Tuning a helical minibinder against a Knr4/Smi1-like protein

The starting design is an 82-residue minibinder that lays its first helix across a largely helical patch of a Knr4/Smi1-like domain-containing protein from Bacteroidales.

Target sequence: MIGTPASDEQVLCAEQELGVKFSSDYIDFIKNFGTAYAGMMINALDGNENVVEETKSLREVHPEVTDTYVISDDGSGNPIMINSKGEVEIYYHDSDAEIKTIAPSLEQYIEDNFPEW

Starting binder sequence: LSKSRFRFMVLLKKVQVHMIVKEVVKDEKIAKEYMDILKKSDDLNKILYIVQQVLKEKNITKEQRKYAEKVEKEIKELIKAQ

Predicted structure:
């Protein structure tokens, strides 16, 4: 089934804890689904591997990462993040911290990939 | 609701109904028909029709019914907001 949908209060607390503003489409997603599959497993605020915990884990190793939040991974240990512009990025940690944009937004990612699920 | 947010909310309802269809509708031909409609259409009345058909499934569990009824209500609210 779907994870536990986030509340407005949970969203605000998570944003304050991470020092970021979640994009409106990510907020809409986690408020509708919680942690759920949408082409990749998208981590919300519920469960042990939530967006707050995963983002803090990345920042412990890479303290220069301050403006993004970790919503997933590529199955090979490369985090998938959303940045302050709402773009979906992958962080290739084994190649000088190369960051590649994989979608202009979470909404666009879902729309492009939904028909294949 | 702005037009862009409304469009995204419709997309999220399509995703939710798609997941319910996959879980509840055991007849693979019927499930595929519903998923094809969800793929091709943003028409909330068609999306609503599909969730209402799912609610009629003999094998739907109590938990699945509760969730599908929540999604049905939300689709009705989006229809009112058009």

Near the start of that helix, the binder's R5 forms a salt bridge with target D28, and its R7 pairs with target E107 and E111. Farther along, the helix crosses the target's F33, I110, F114 and W117, while the second and fourth helices touch the edges of the site.

All structures and changes in binding here come from computation, and nothing has been measured. Each candidate mutates the parent, meaning the best binder so far.

What does L11->I do? The binder's L11, in the first helix, rests against target I110 and E111.

Result: Predicted affinity is about the same, and the parent stays. Isoleucine keeps target E111 but loses I110, while binder M19 gains target F33 and binder K39 gains target W117. These shifts may offset one another.

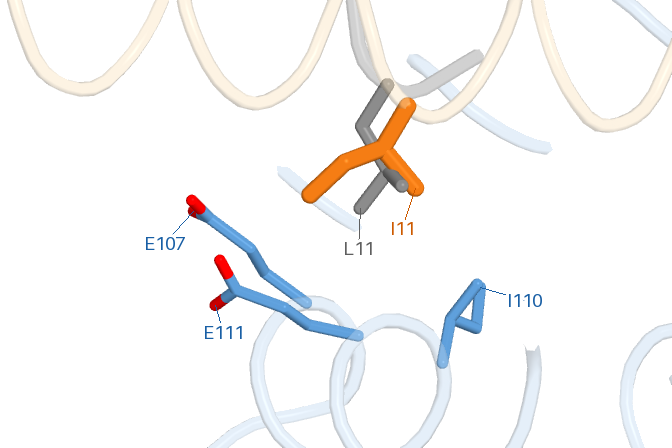
L11->I near target E107, I110 and E111, with the old side chain in gray, the new one in orange and target residues in blue. Throughout, dashed lines are the polar contacts of just the one model drawn; the text follows the consensus of the predictions, so the two can differ.

How does F8->V fare together with K13->G? The binder's F8 lies among target D25, D28, E107 and I110, and its K13 hydrogen bonds to target N32.

Result: The candidate ranks lower and is dropped. Valine reaches only target D28 and E107, and glycine makes no lasting contact. Losing the ring's broad surface is a plausible cost, though the two effects cannot be separated.

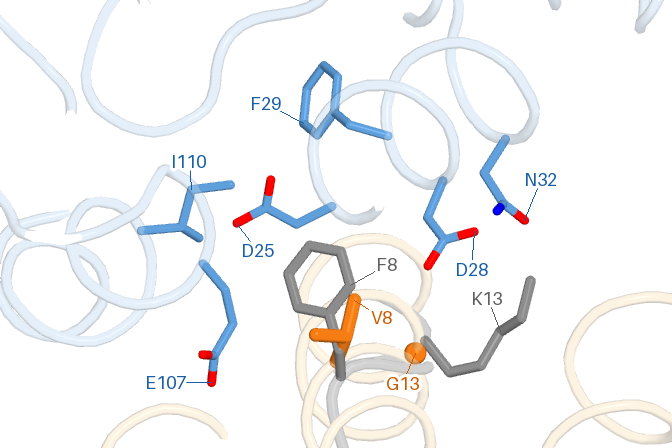
F8->V and K13->G, with target D25, D28, N32, E107 and I110.

What about L11->Y with K13->H? These replace the leucine beside target I110 and E111 and the lysine bonded to target N32.

Result: Predicted affinity falls sharply, so the parent is kept. The binder can no longer be placed reliably on the target, which leaves no contacts to explain the drop.

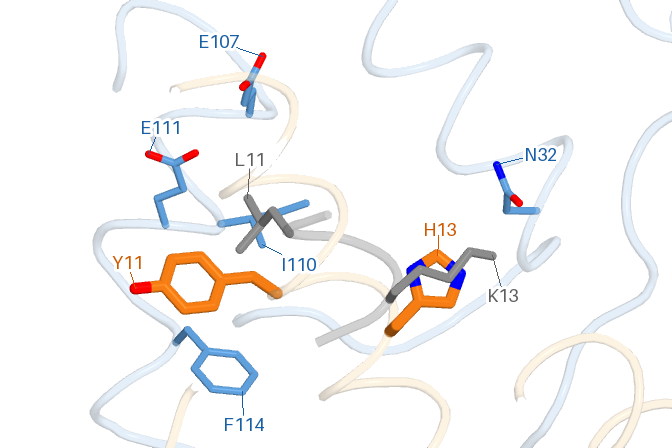
L11->Y and K13->H, with target N32, I110, E111 and F114.

What happens with L11->Y alone? Only the leucine touching target I110 and E111 changes.

Result: The mutation is expected to hurt, though less than the pair, and is not kept. Tyrosine touches target I110 and F114, while binder K14 loses its contact with F114. The larger ring may be crowding its neighbor.

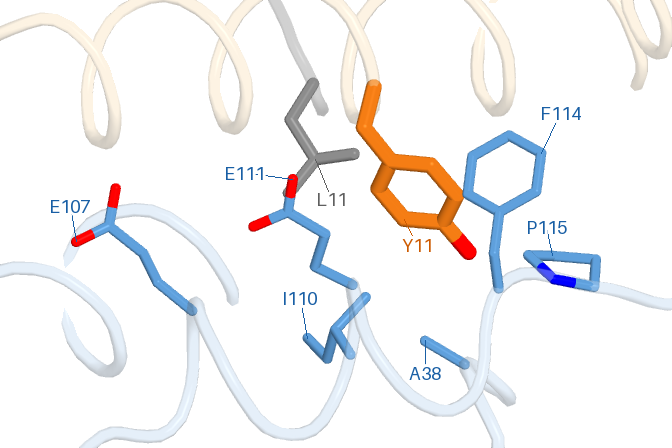
L11->Y among target I110, E111, F114 and P115.

How do R5->V and F8->E affect the start of the helix? The arginine pairs with target D28, and the phenylalanine spans target D25, D28, E107 and I110.

Result: The modelled interface deteriorates, and the parent stands. The salt bridge disappears, and the new glutamate sits close to the target's acidic D25, D28 and E107. Lost attraction and added repulsion could both contribute.

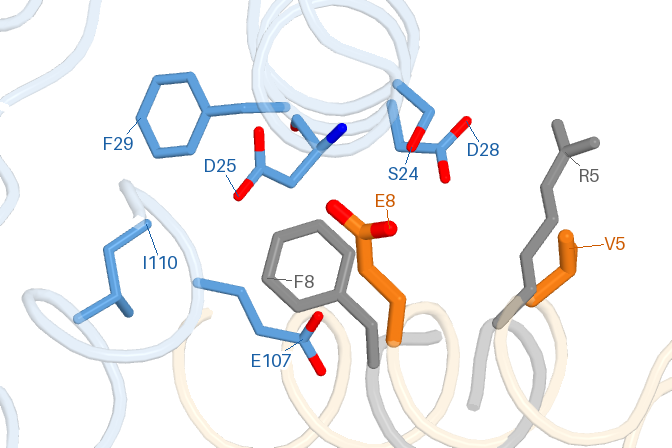
F8->E and R5->V, with target D25, D28, E107 and I110.

What follows from K13->E plus E23->F? The binder's K13 bonds to target N32, and its E23, late in the first helix, touches target M1.

Result: The ranking hardly moves, and neither mutation is adopted. Neither new side chain holds a steady contact. Binder V15 trades target F33 for A38, binder M19 gains target Y37, and binder L12 loses target D28. The lysine's hydrogen bond appears dispensable.

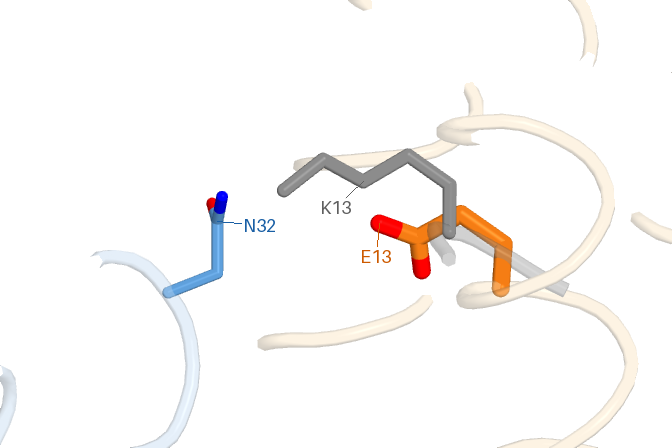
K13->E beside target N32.

How does the middle of the helix respond to V15->K? The binder's valine nestles among target F33, F114 and W117.

Result: This change is expected to reduce affinity and is discarded. Lysine retains target F33 and W117 but not F114. The binder also loses the contacts of R7, H18 and K39 with target E107, F114 and P115, respectively. A long, charged side chain probably fits poorly among these rings.

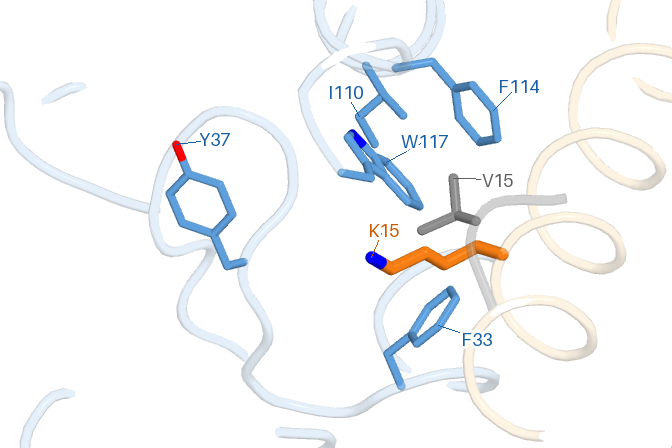
V15->K among target F33, Y37, F114 and W117.

What does L12->R bring? The binder's L12 lies against target D28, N32 and F33.

Result: The candidate ranks far lower, and the parent remains. No dependable bound arrangement emerges. Although target D28 offers an opposite charge, arginine may be too long, or too costly to bury, at this spot.

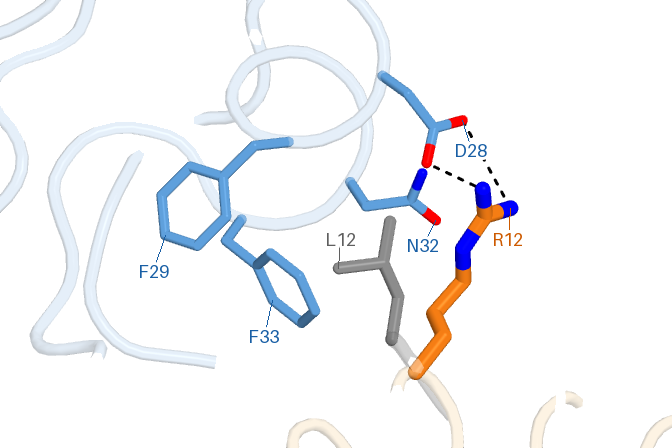
L12->R, with target D28, F29, N32 and F33.

And L12->P combined with K22->S? The leucine meets target D28, N32 and F33, while binder K22 hydrogen bonds to the backbone of target W117.

Result: Predicted affinity falls steeply, and both mutations are left behind. The binder's placement is again uncertain. Proline tends to disrupt helices, making it a reasonable suspect, but this candidate does not isolate it.

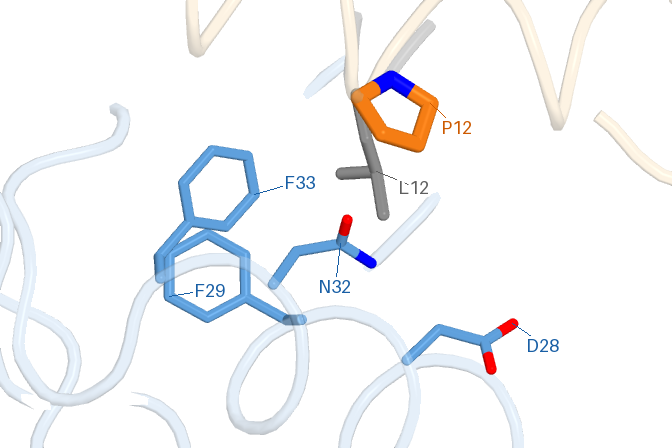
L12->P, with target D28, F29, N32 and F33.

What is the effect of L12->G? This removes the side chain that contacts target D28, N32 and F33.

Result: The design ranks lower and is set aside. Glycine only grazes target F33, binder V15 and Q16 lose that ring, and binder K13 loses target N32. Other contacts form, but binder R5 also comes near the like-charged target K31. Glycine likely leaves a gap and loosens the helix.

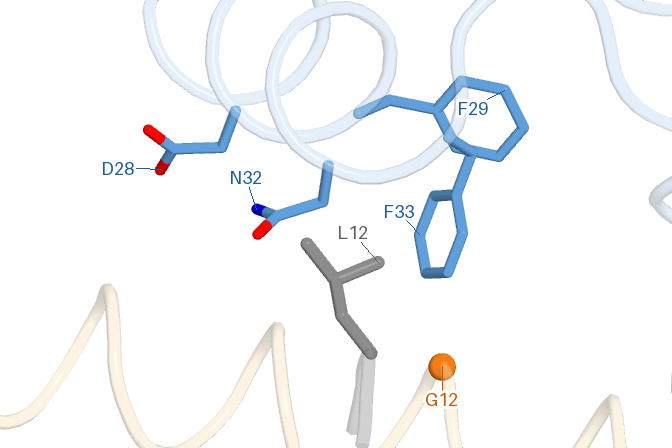
L12->G, with target D28, F29, N32 and F33.

How does V15->A compare with the parent? It shortens the side chain sitting between target F33, F114 and W117.

Result: Expected affinity is essentially unchanged, so valine stays. Alanine still touches target F33 and W117. Taken with the lysine result, this suggests that being small and nonpolar matters more here than exact shape.

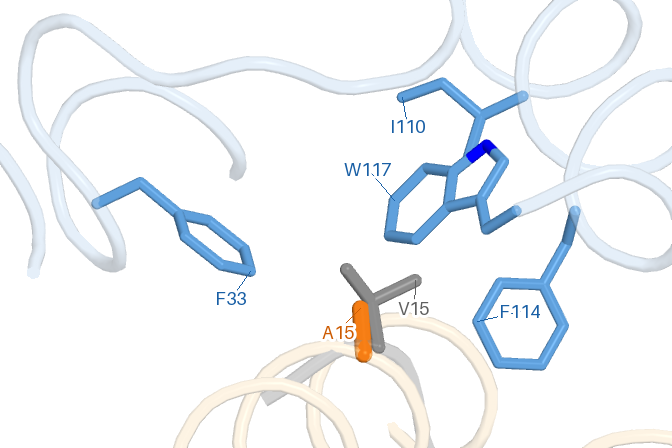
V15->A among target F33, I110, F114 and W117.

What comes of K14->R with M19->F? In the first helix, binder K14 leans on target F114, and binder M19 on target I2.

Result: Predicted affinity rises, and this candidate becomes the parent. Arginine keeps target F114, while phenylalanine contacts target W117 in place of I2. Binder K39 also gains contacts with target F114 and W117. Pairing aromatic rings is an appealing explanation, but either mutation, or both, could be responsible.

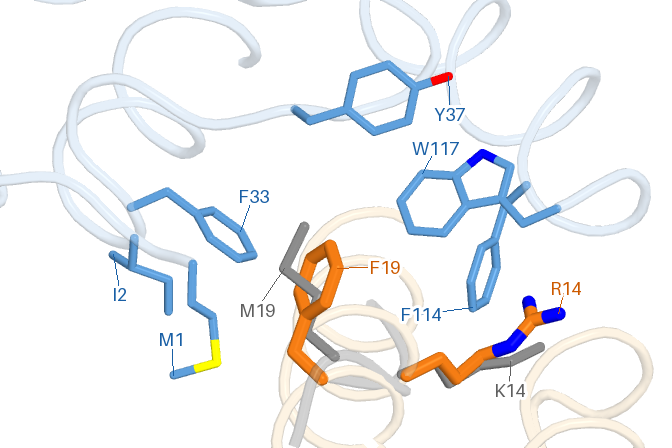
M19->F and K14->R, with target I2, Y37, F114 and W117.

What does I30->L do in the binder's second helix? The isoleucine has no persistent contact with the target.

Result: The candidate ranks about level with the parent and is not carried forward. Leucine makes no steady contact either, consistent with a conservative swap away from the interface.

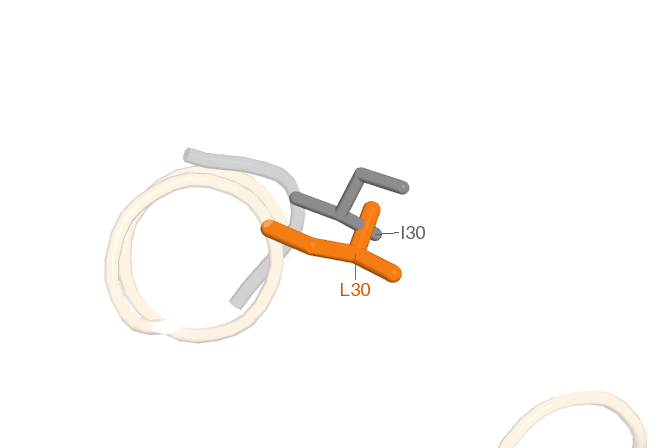
I30->L, with no target residue close enough to draw.

How does K13->H fare as a single mutation? In the current parent, the lysine still hydrogen bonds to target N32.

Result: The modelled interface improves, and H13 joins R14 and F19 in the new parent. Histidine settles against target F33, and binder R5 adds contact with target D28. Meanwhile, binder L12 loses target D28 and N32, and binder V15 loses target F33. Ring contact may be worth more than the exposed hydrogen bond. The same mutation was part of a much lower-ranked pair with L11->Y on the earlier parent, so its surroundings seem to matter.

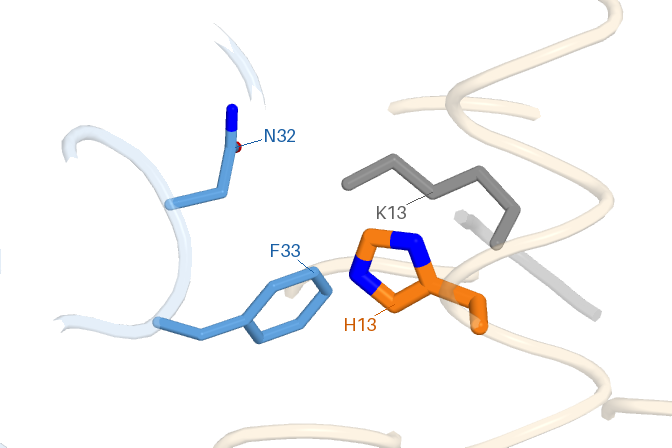
K13->H beside target N32 and F33.

What about K39->G? From the second helix, this lysine lies along target F114 and P115 and hydrogen bonds to the backbone of P115.

Result: The mutation is expected to hurt, so lysine is retained. Glycine merely brushes both target residues, although binder H18 gains target W117. The lysine's reach probably helps secure this edge of the site.

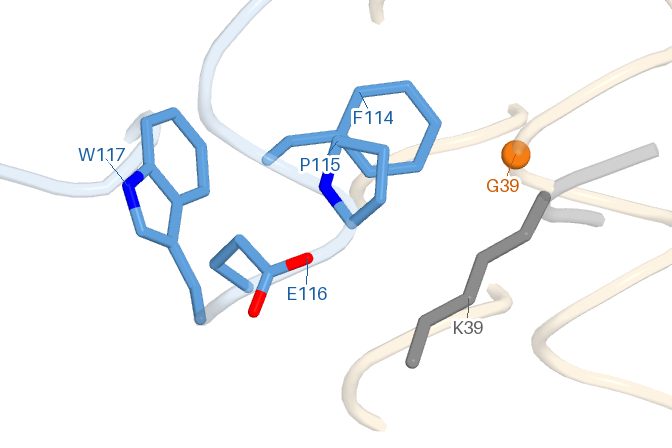
K39->G near target F114, P115, E116 and W117.

What does L12->T change? In this parent, the leucine sits against target F29 and F33.

Result: The substitution is expected to enhance affinity and is carried forward. Threonine keeps both rings, binder F8 gains target F29, and binder Q16 and H18 hydrogen bond to the backbones of target Y37 and W117, respectively. A compact, uncharged side chain may let the helix seat better while preserving contact that glycine cannot supply.

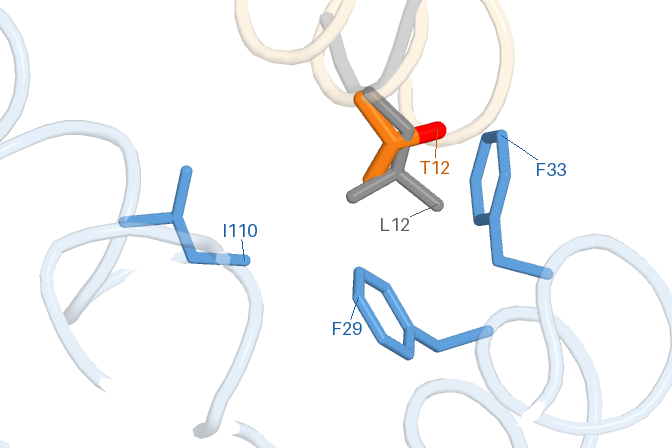
L12->T, with target F29, F33 and I110.

The best design overall carries L12->T, K13->H, K14->R and M19->F. It ranks far higher than the start, and its interface is predicted with confidence.

Final binder sequence: LSKSRFRFMVLTHRVQVHFIVKEVVKDEKIAKEYMDILKKSDDLNKILYIVQQVLKEKNITKEQRKYAEKVEKEIKELIKAQ

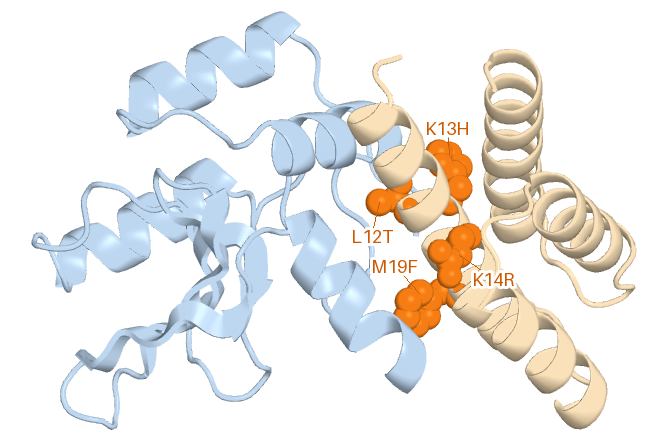
The final complex, with the target in pale blue, the binder in pale orange and side chains that differ from the start as orange spheres.

Against this target, the predictions favor a helix that meets the acidic patch with positive charge and the aromatic surface with a mix of rings and compact side chains. Binder R5 and R7 pair with target D28 and E111, beside a broad ring at binder position 8 and leucine or isoleucine at 11. Binder position 12 does best with threonine against target F29 and F33, and position 15 suits valine or alanine.

Around that core, the favored binder places H13 on target F33 and, as a pair tested together, R14 on target F114 and F19 against target Y37, A38 and W117. Its Q16, H18 and long K39 supply hydrogen bonds to the target backbone. The predictions argue against tyrosine at binder position 11, arginine or glycine at 12, lysine at 15 and glycine at 39. With less certainty, because they appear only in pairs, they also disfavor proline at 12, valine or glutamate at 8, and losing the arginine at 5.